# Minibinder design against a Providencia tetratricopeptide repeat protein

Target, a tetratricopeptide repeat protein from Providencia: MEENDANEALNWALKSAEQGCAKSQFVTGLLYYDINGPEPNWFKAFEWIEKSANNGLPHAQAMLGFMYQHGQAVAQNKIKAKQLYEAAIEQQNEDGYNYLGKMYESGDGIPIDKQKAQLLFAQEKIARVLTIINNNNYPCQQNEISH

Starting minibinder: EEEEEEEEEELEELEEQEEEENEMLKRAARFALDYLPDFAAQNPDASGVEKKAEKIVQRLFERLEERRERIRRFLRRLRRRRRRRRR

Predicted complex (target, then binder):
Amino acid sequence: MEENDANEALNWALKSAEQGCAKSQFVTGLLYYDINGPEPNWFKAFEWIEKSANNGLPHAQAMLGFMYQHGQAVAQNKIKAKQLYEAAIEQQNEDGYNYLGKMYESGDGIPIDKQKAQLLFAQEKIARVLTIINNNNYPCQQNEISH
Amino acid sequence: EEEEEEEEEELEELEEQEEEENEMLKRAARFALDYLPDFAAQNPDASGVEKKAEKIVQRLFERLEERRERIRRFLRRLRRRRRRRRR
Repeated sequence: MEENDANEALNWALKSAEQGCAKSQFVTGLLYYDINGPEPNWFKAFEWIEKSANNGLPHAQAMLGFMYQHGQAVAQNKIKAKQLYEAAIEQQNEDGYNYLGKMYESGDGIPIDKQKAQLLFAQEKIARVLTIINNNNYPCQQNEISH
Repeated sequence: EEEEEEEEEELEELEEQEEEENEMLKRAARFALDYLPDFAAQNPDASGVEKKAEKIVQRLFERLEERRERIRRFLRRLRRRRRRRRR
């Protein structure tokens, strides 16, 4: 398919994202993160991922936490990263468990706690199974006028 | 000698950061691919979106591997230079 396929995908994701769909906001952010070359557009990615995370999508909360942990498009803030991973964990998100587990394992911005890291990694494995089972229970809300 | 050891440590940290970023992007791309059927059902005018998204993800994985290979080559070159100087 043509080189414009990425731009076409972005245009469709943007239409849905602008209507408030958290899943499309996350996809839009991912596309901006790495869509058009060797340098990511992290500022646009951050804007859309933040909107998605604020709308409650746990995958976006985990990715936003990753961006704060590593200072991507935003000043590094490992306390905020931990908070965002915990928000994702409240929804049993496997990425939240994994990323927070790694923070405890290495002591990245928080004191080392390898027992807690091992517990979080075990919970990740359970969450991965539950995500596979419950994938269809994650609808996208697009119509603000219907309320 | 101290400079070269610091340079190697920086490159090893960069390789670890690239590996963590690559893992995050693979997880994010997997979610995006899993969402595509729902997106296509909600947007019937978006013809071919699934096939296009698969190509975008494949290109992403190719770029991630190229970046990682470049860093590994720099590390191998630096480690070889350090070993030669220590002989």

All structures here were predicted, and every binding outcome was computed from their interfaces rather than measured.

## The first helix and the target's aromatic surface

The first variant changed binder Met24 to Ile and Arg27 to Asn, and was flagged for a possible large loss of predicted affinity. Ile24 kept methionine's packing against target Met63, Phe66 and Tyr99 and added a backbone hydrogen bond to Tyr99, but missed Tyr33. Asn27 replaced arginine's salt bridges to target Asp95 and Glu124 with a hydrogen bond to Asp95. Neither mutation could be blamed alone.

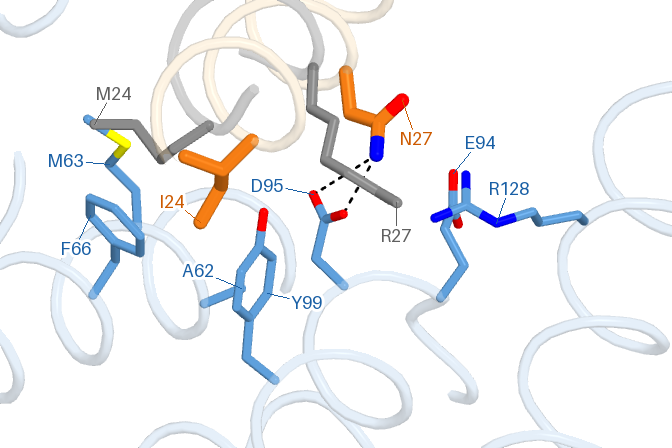
Met24 to Ile and Arg27 to Asn near target Phe66, Asp95 and Tyr99, with old side chains gray, new ones orange and target residues blue. In every panel, a dashed line is a polar contact in that particular model; the text counts only contacts that most of the models share.

Relative to the starting design, still the current lead, Glu21 to Asn with Met24 to Ile seemed to strongly disfavor the predicted complex. Both original residues had rested on target Tyr33 and Phe66. No reliable pose emerged, so their replacements' contacts were unknown.

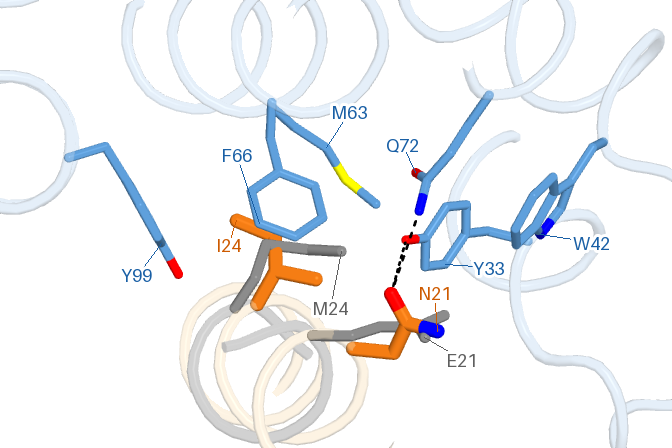
Glu21 to Asn and Met24 to Ile beside target Tyr33, Met63 and Phe66.

Glu21 to Asn, Tyr35 to Phe and Gly48 to Arg together likely disfavored the modelled complex. Asn21 hydrogen-bonded to target Tyr33 and Gln72 but lost glutamate's packing. Phe35 stayed against target Lys23 and Val27, without the hydroxyl that had bonded to Ser24. Arg48 formed a salt bridge with target Glu8, but the variant lost ground nonetheless.

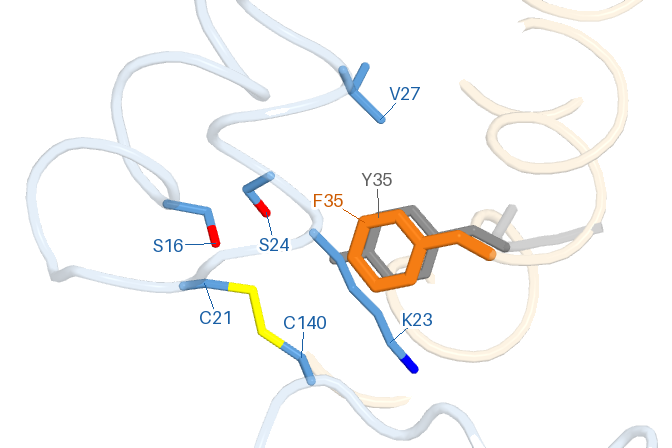
Tyr35 to Phe near target Lys23, Ser24 and Val27.

## The middle of the first helix and the Trp12 patch

Arg27 to Lys with Phe31 to Ser drew a flag for a possible large drop in computed affinity. Lys27 lost arginine's salt bridges and sat near the like charge of target Lys102. Phe31 had covered target Lys23, Phe26, Leu57 and His59, whereas serine reached only His59. Removing a ring from this largely nonpolar patch plausibly contributed.

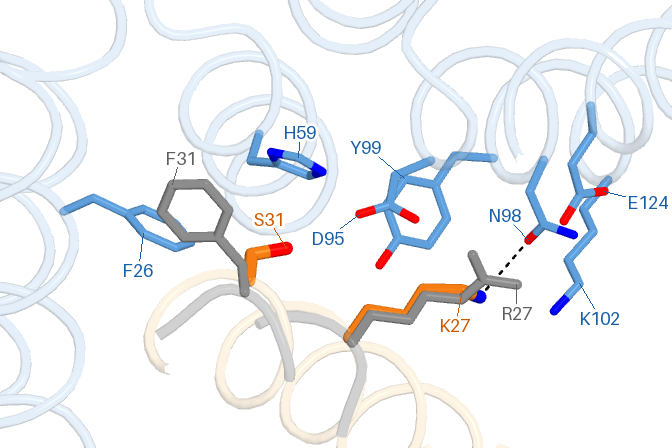
Arg27 to Lys and Phe31 to Ser among target Phe26, His59, Asp95 and Lys102.

Against the current lead, Glu20 to Asp, Phe31 to Leu and Ala46 to Lys appeared to weaken predicted binding sharply. Glu20 had touched target Phe66 and Ala46 had touched Trp12. Leucine again removed the ring at 31, but without a dependable pose the cause remained open.

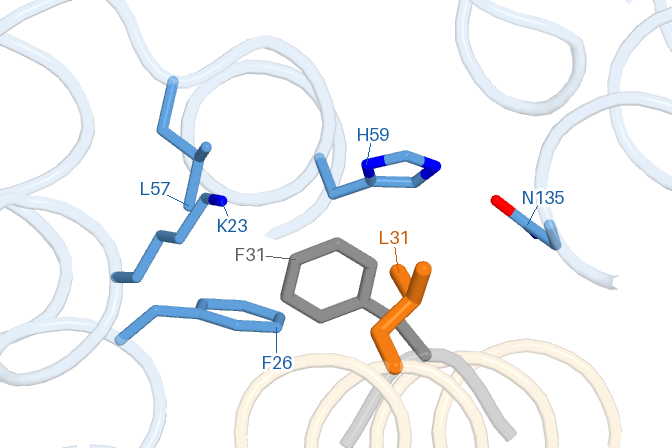
Phe31 to Leu beside target Phe26, Leu57 and His59.

Met24 to Ile, Tyr35 to Phe and Val49 to Ala likely favored the modelled complex, and all were carried forward into the current lead. Ile24 lay on target Met63, Phe66 and Tyr99, and Phe35 on Lys23 and Val27. Ala49 packed against target Trp12, which valine had not steadily reached. The pose shifted, and binder Glu20 gained a salt bridge to target Lys102. The smaller Ala49 may have let the second helix settle closer, though no variant isolated it.

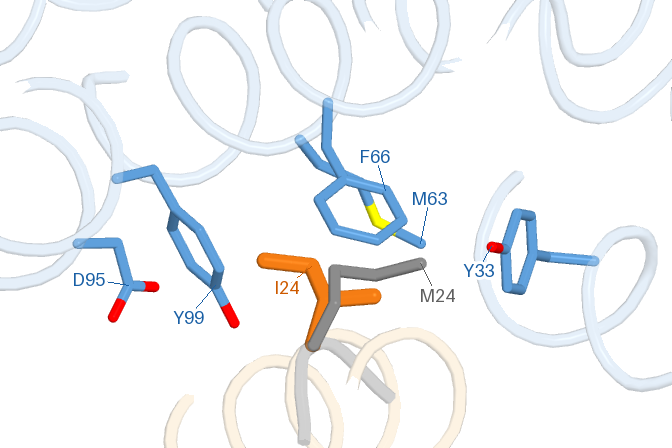
Met24 to Ile against target Met63, Phe66 and Tyr99.

Ile24 to Tyr with Phe39 to Tyr raised a flag for a possible steep fall in predicted affinity. No trustworthy pose was found. Tyrosine may have crowded Ile24's site, or brought an unwelcome hydroxyl to where Phe39 had met target Trp12, Cys21, Lys23 and Cys140.

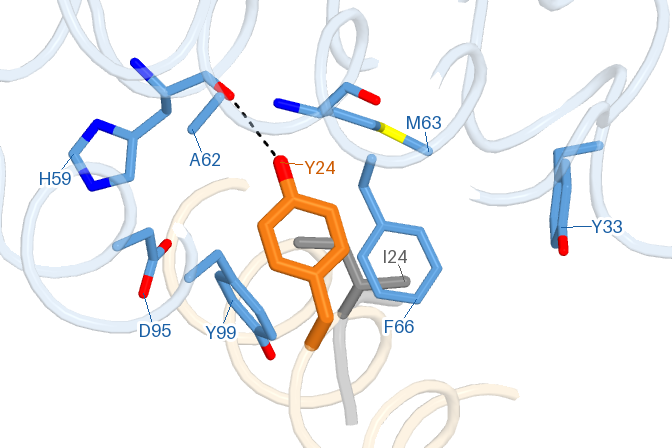
Ile24 to Tyr near target Met63, Phe66 and Tyr99.

## The rim of the interface

Relative to the current lead, Gln17 to Glu, Asp34 to Glu and Val57 to Thr seemed to strongly disfavor the computed complex. None of the new residues held a steady contact. Binder Asp34's hydrogen bond to target Asn135 disappeared, as did Val57's faint contact with target Leu30 and Leu31. These small changes did not readily explain so large an effect.

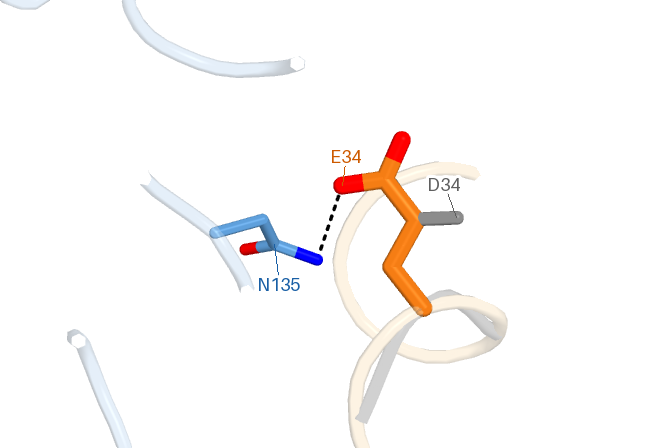
Binder Asp34 to Glu near target Asn135.

Gln17 to Tyr with Arg27 to Asn likely favored the predicted complex, and this variant became the current lead. Where glutamine had made no lasting contact, Tyr17 laid its ring on target Phe66 and His70 and hydrogen-bonded to Gln72. Asn27 traded arginine's salt bridges for a hydrogen bond to target Asp95, and removed a positive charge near target Arg128. Since Asn27 had also appeared in the much poorer first variant, Tyr17 was the more plausible contributor, although the two were never separated.

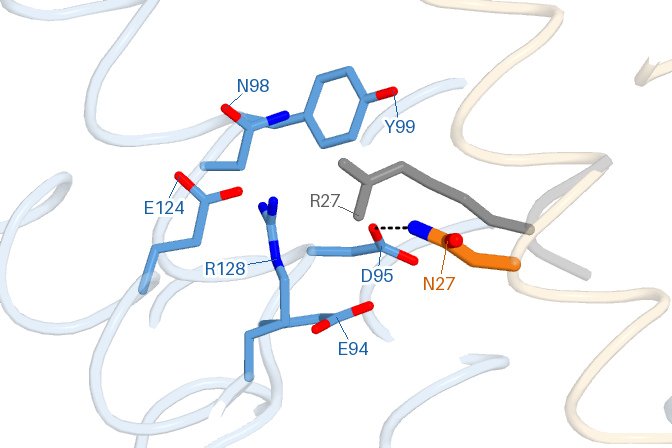
Arg27 to Asn among target Asp95, Glu124 and Arg128.

## Around target Tyr99 and Lys102

Glu20 to Asp, Glu21 to Asn and Gln42 to Arg were flagged as possibly making no difference to predicted affinity, and were not kept. Asp20 preserved the salt bridge to target Lys102 and the backbone hydrogen bond to Tyr99. Asn21 retained glutamate's hydrogen bonds to target Tyr33 and Gln72, so shorter polar side chains apparently sufficed. Arg42, replacing a glutamine with no steady partner, only grazed target Cys140.

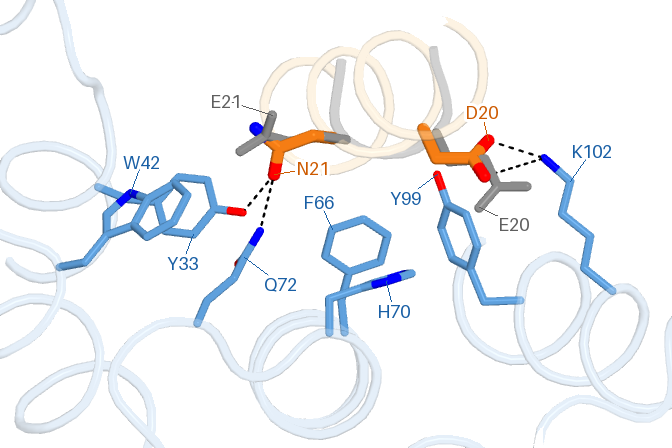
Glu20 to Asp and Glu21 to Asn near target Tyr33, Gln72, Tyr99 and Lys102.

Compared with the current lead, Glu20 to Gln, Asp34 to Ile and Gln42 to Met seemed to reduce modelled binding severely. Neutral Gln20 could not have kept the salt bridge to target Lys102, and the other mutations put nonpolar groups at positions lacking steady contacts. With no credible pose, neither explanation could be checked.

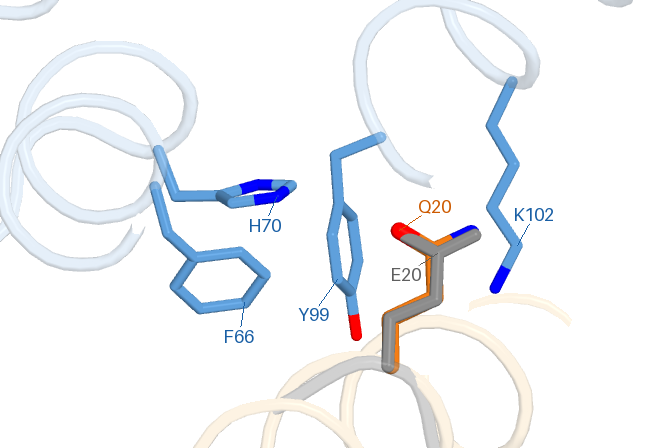
Glu20 to Gln near target Tyr99 and Lys102.

Glu20 to Asp with Gln42 to Arg likely left predicted complex formation unaffected, and the current lead stood. Asp20 again held target Tyr99 and Lys102 while adding contact with Phe66, and Arg42 merely brushed target Ile145. The similar result with and without Asn21 suggested that it mattered little in this background.

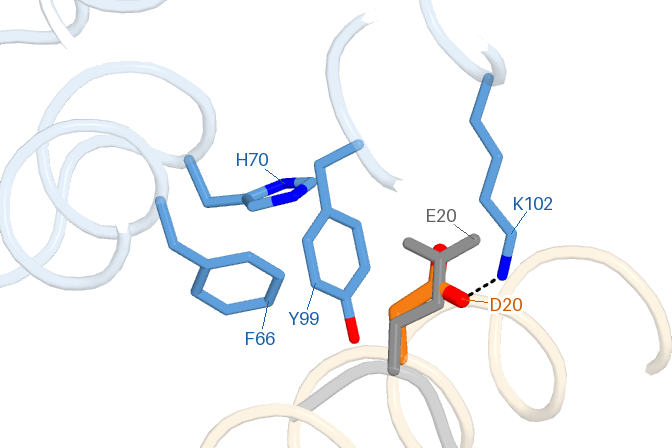
Glu20 to Asp beside target Phe66, Tyr99 and Lys102.

The flag on Glu20 to Asp, Glu21 to Asn and Asp38 to Gln was for little or no change in computed affinity, and the variant was set aside. Asp20 and Asn21 kept the original hydrogen bonds, though Asn21 no longer packed on target Tyr33. Position 38 went from no stable contact to a marginal one with target Pro139.

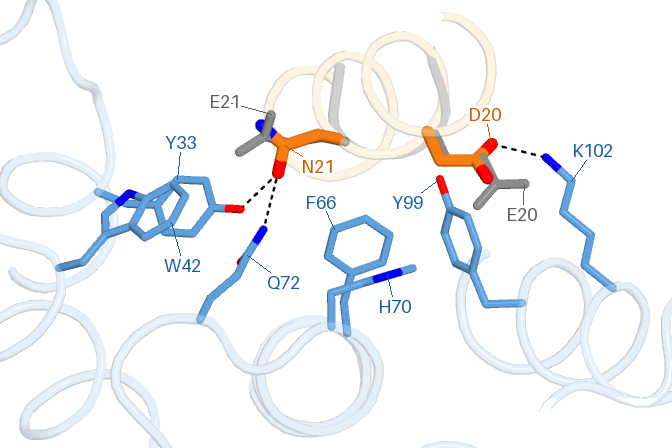
Glu20 to Asp and Glu21 to Asn among target Tyr33, Phe66, Gln72 and Lys102.

## Along the binding face

Relative to the current lead, Tyr17 to His, Ala28 to Leu and Arg63 to Val seemed to strongly disfavor the predicted complex. The binder adopted a different pose in which none of these positions steadily touched the target. Tyr17's ring packing was gone, as was binder Arg63's salt bridge to target Asp34. Leucine may also have been too large for alanine's place against target Phe26 and Leu30.

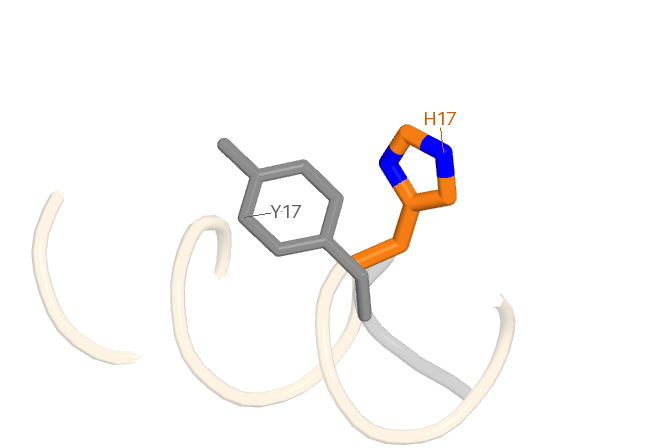
Tyr17 to His, with the old binder laid onto the new pose and no target residue close enough to draw.

Glu23 to Trp, Asp34 to Glu and Phe35 to Val likely disfavored the modelled complex by a wide margin. Trp23 packed on target Tyr99, which glutamate had only skimmed, and binder Glu34 gained a hydrogen bond to target Asn135. However, Val35 kept target Lys23 but lost Val27, and binder Phe39 left target Cys21. The new rim contacts apparently did not offset this thinner packing.

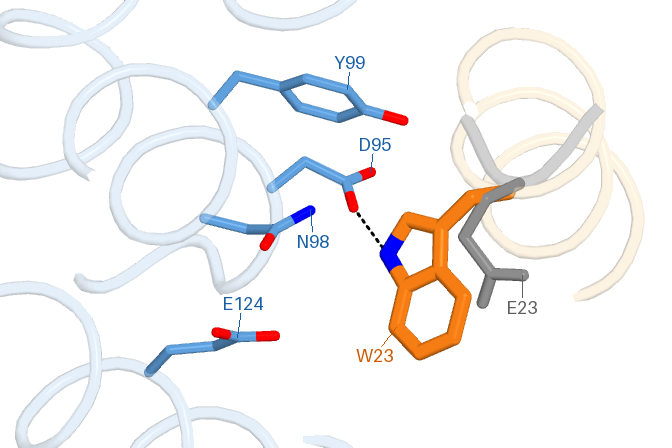
Binder Glu23 to Trp near target Asn98 and Tyr99.

Glu20 to Lys, Glu21 to Arg and Phe35 to Glu were flagged for a possible large loss of predicted affinity. Lys20 gave up the salt bridge to target Lys102, and Arg21 lost the hydrogen bond to target Gln72. Glu35 paired with target Lys23 but abandoned Val27, while binder Phe31 slipped off target Phe26. A charge pair may have been a poor substitute for the ring at 35.

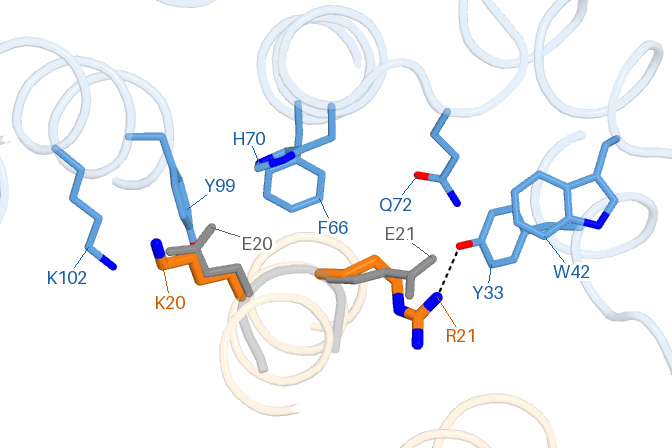
Glu20 to Lys and Glu21 to Arg near target Tyr33, Gln72 and Lys102.

Against the current lead, Ile24 to Asp, Ala28 to Met and Phe31 to Val appeared to weaken computed binding greatly. The pose changed, leaving these positions without stable contacts. Aspartate was probably ill suited to Ile24's mostly nonpolar site around target Met63 and Phe66. The variant also enlarged Ala28 and removed the ring at 31, so any of its mutations could have contributed.

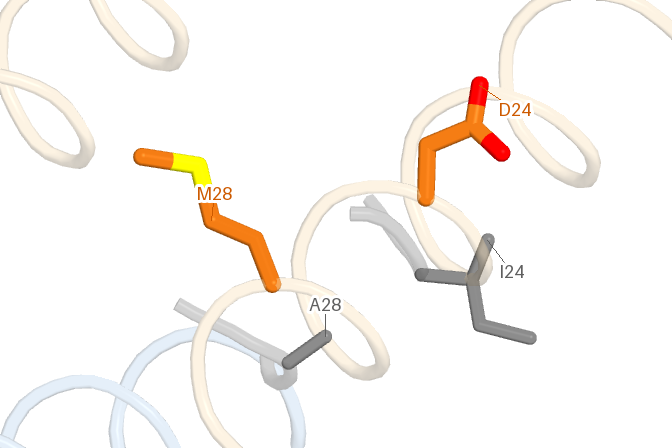
Ile24 to Asp and Ala28 to Met, with the old binder laid onto the new pose and no target residue near enough to draw.

Glu20 to Lys with Glu23 to Thr likely left the predicted complex about as favorable, and was not adopted. Lys20 kept the backbone hydrogen bond to target Tyr99 and packed against Phe66, Tyr99 and Lys102, while Thr23 stayed peripheral, like the glutamate before it. The salt bridge at 20 therefore seemed dispensable, suggesting that the earlier Lys20 variant had suffered mainly from Arg21 or Glu35.

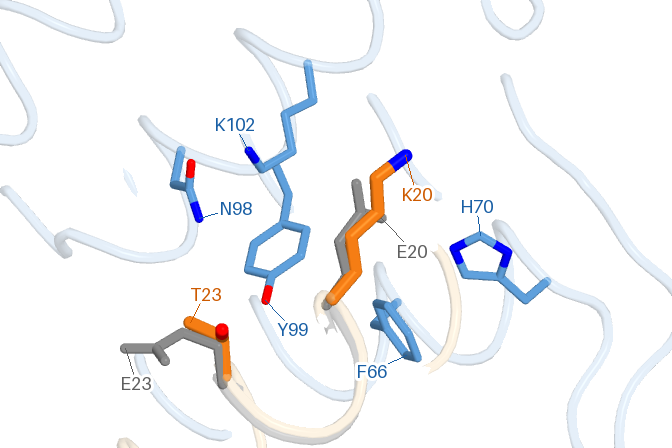
Glu20 to Lys and Glu23 to Thr near target Asn98, Tyr99 and Lys102.

## The final interface

The best design overall came from the ninth variant and carried Gln17 to Tyr, Met24 to Ile, Arg27 to Asn, Tyr35 to Phe and Val49 to Ala. Its interface was confidently modelled, and it was predicted to bind better than the starting design.

Final minibinder: EEEEEEEEEELEELEEYEEEENEILKNAARFALDFLPDFAAQNPDASGAEKKAEKIVQRLFERLEERRERIRRFLRRLRRRRRRRRR

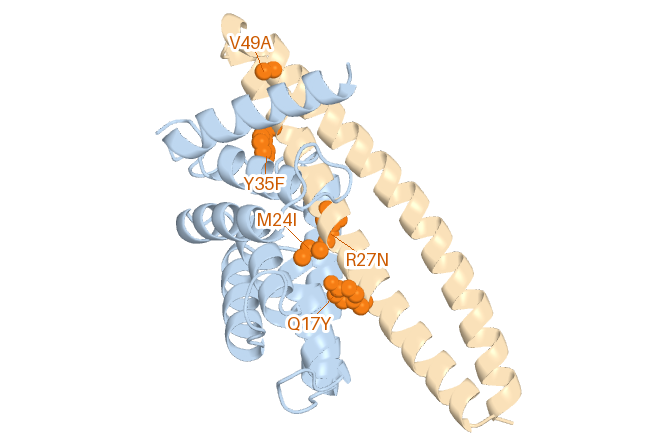
The final complex, with the target pale blue, the binder pale orange and side chains that differ from the start as orange spheres.

The predictions favored a largely nonpolar stripe along the binder's first helix. Tyr17 supplied a ring for target Phe66 and His70 and a hydrogen bond to Gln72, and Ile24 filled the site formed by target Met63, Phe66 and Tyr99. A small Ala28 faced target Phe26 and Leu30, Phe31 covered target Phe26, Leu57 and His59, and Phe35 lay on target Lys23 and Val27. Binder Leu36, Phe39, Ala49 and Ala53 gathered around target Trp12.

Polar contacts bordered this stripe. Binder position 21 accepted Glu or Asn beside target Tyr33 and Gln72 in the later background, Asn27 bonded to target Asp95, and position 20 tolerated Glu, Asp or Lys. On the second helix, Lys52 paired with target Asp5 and Glu8, and Arg63 with target Asp34.

The predictions argued against losing the ring at binder position 31 or 35, enlarging Ala28, or placing a charge or bulky ring at 24. Because mutations were always made in groups, these preferences remained inferences about combinations.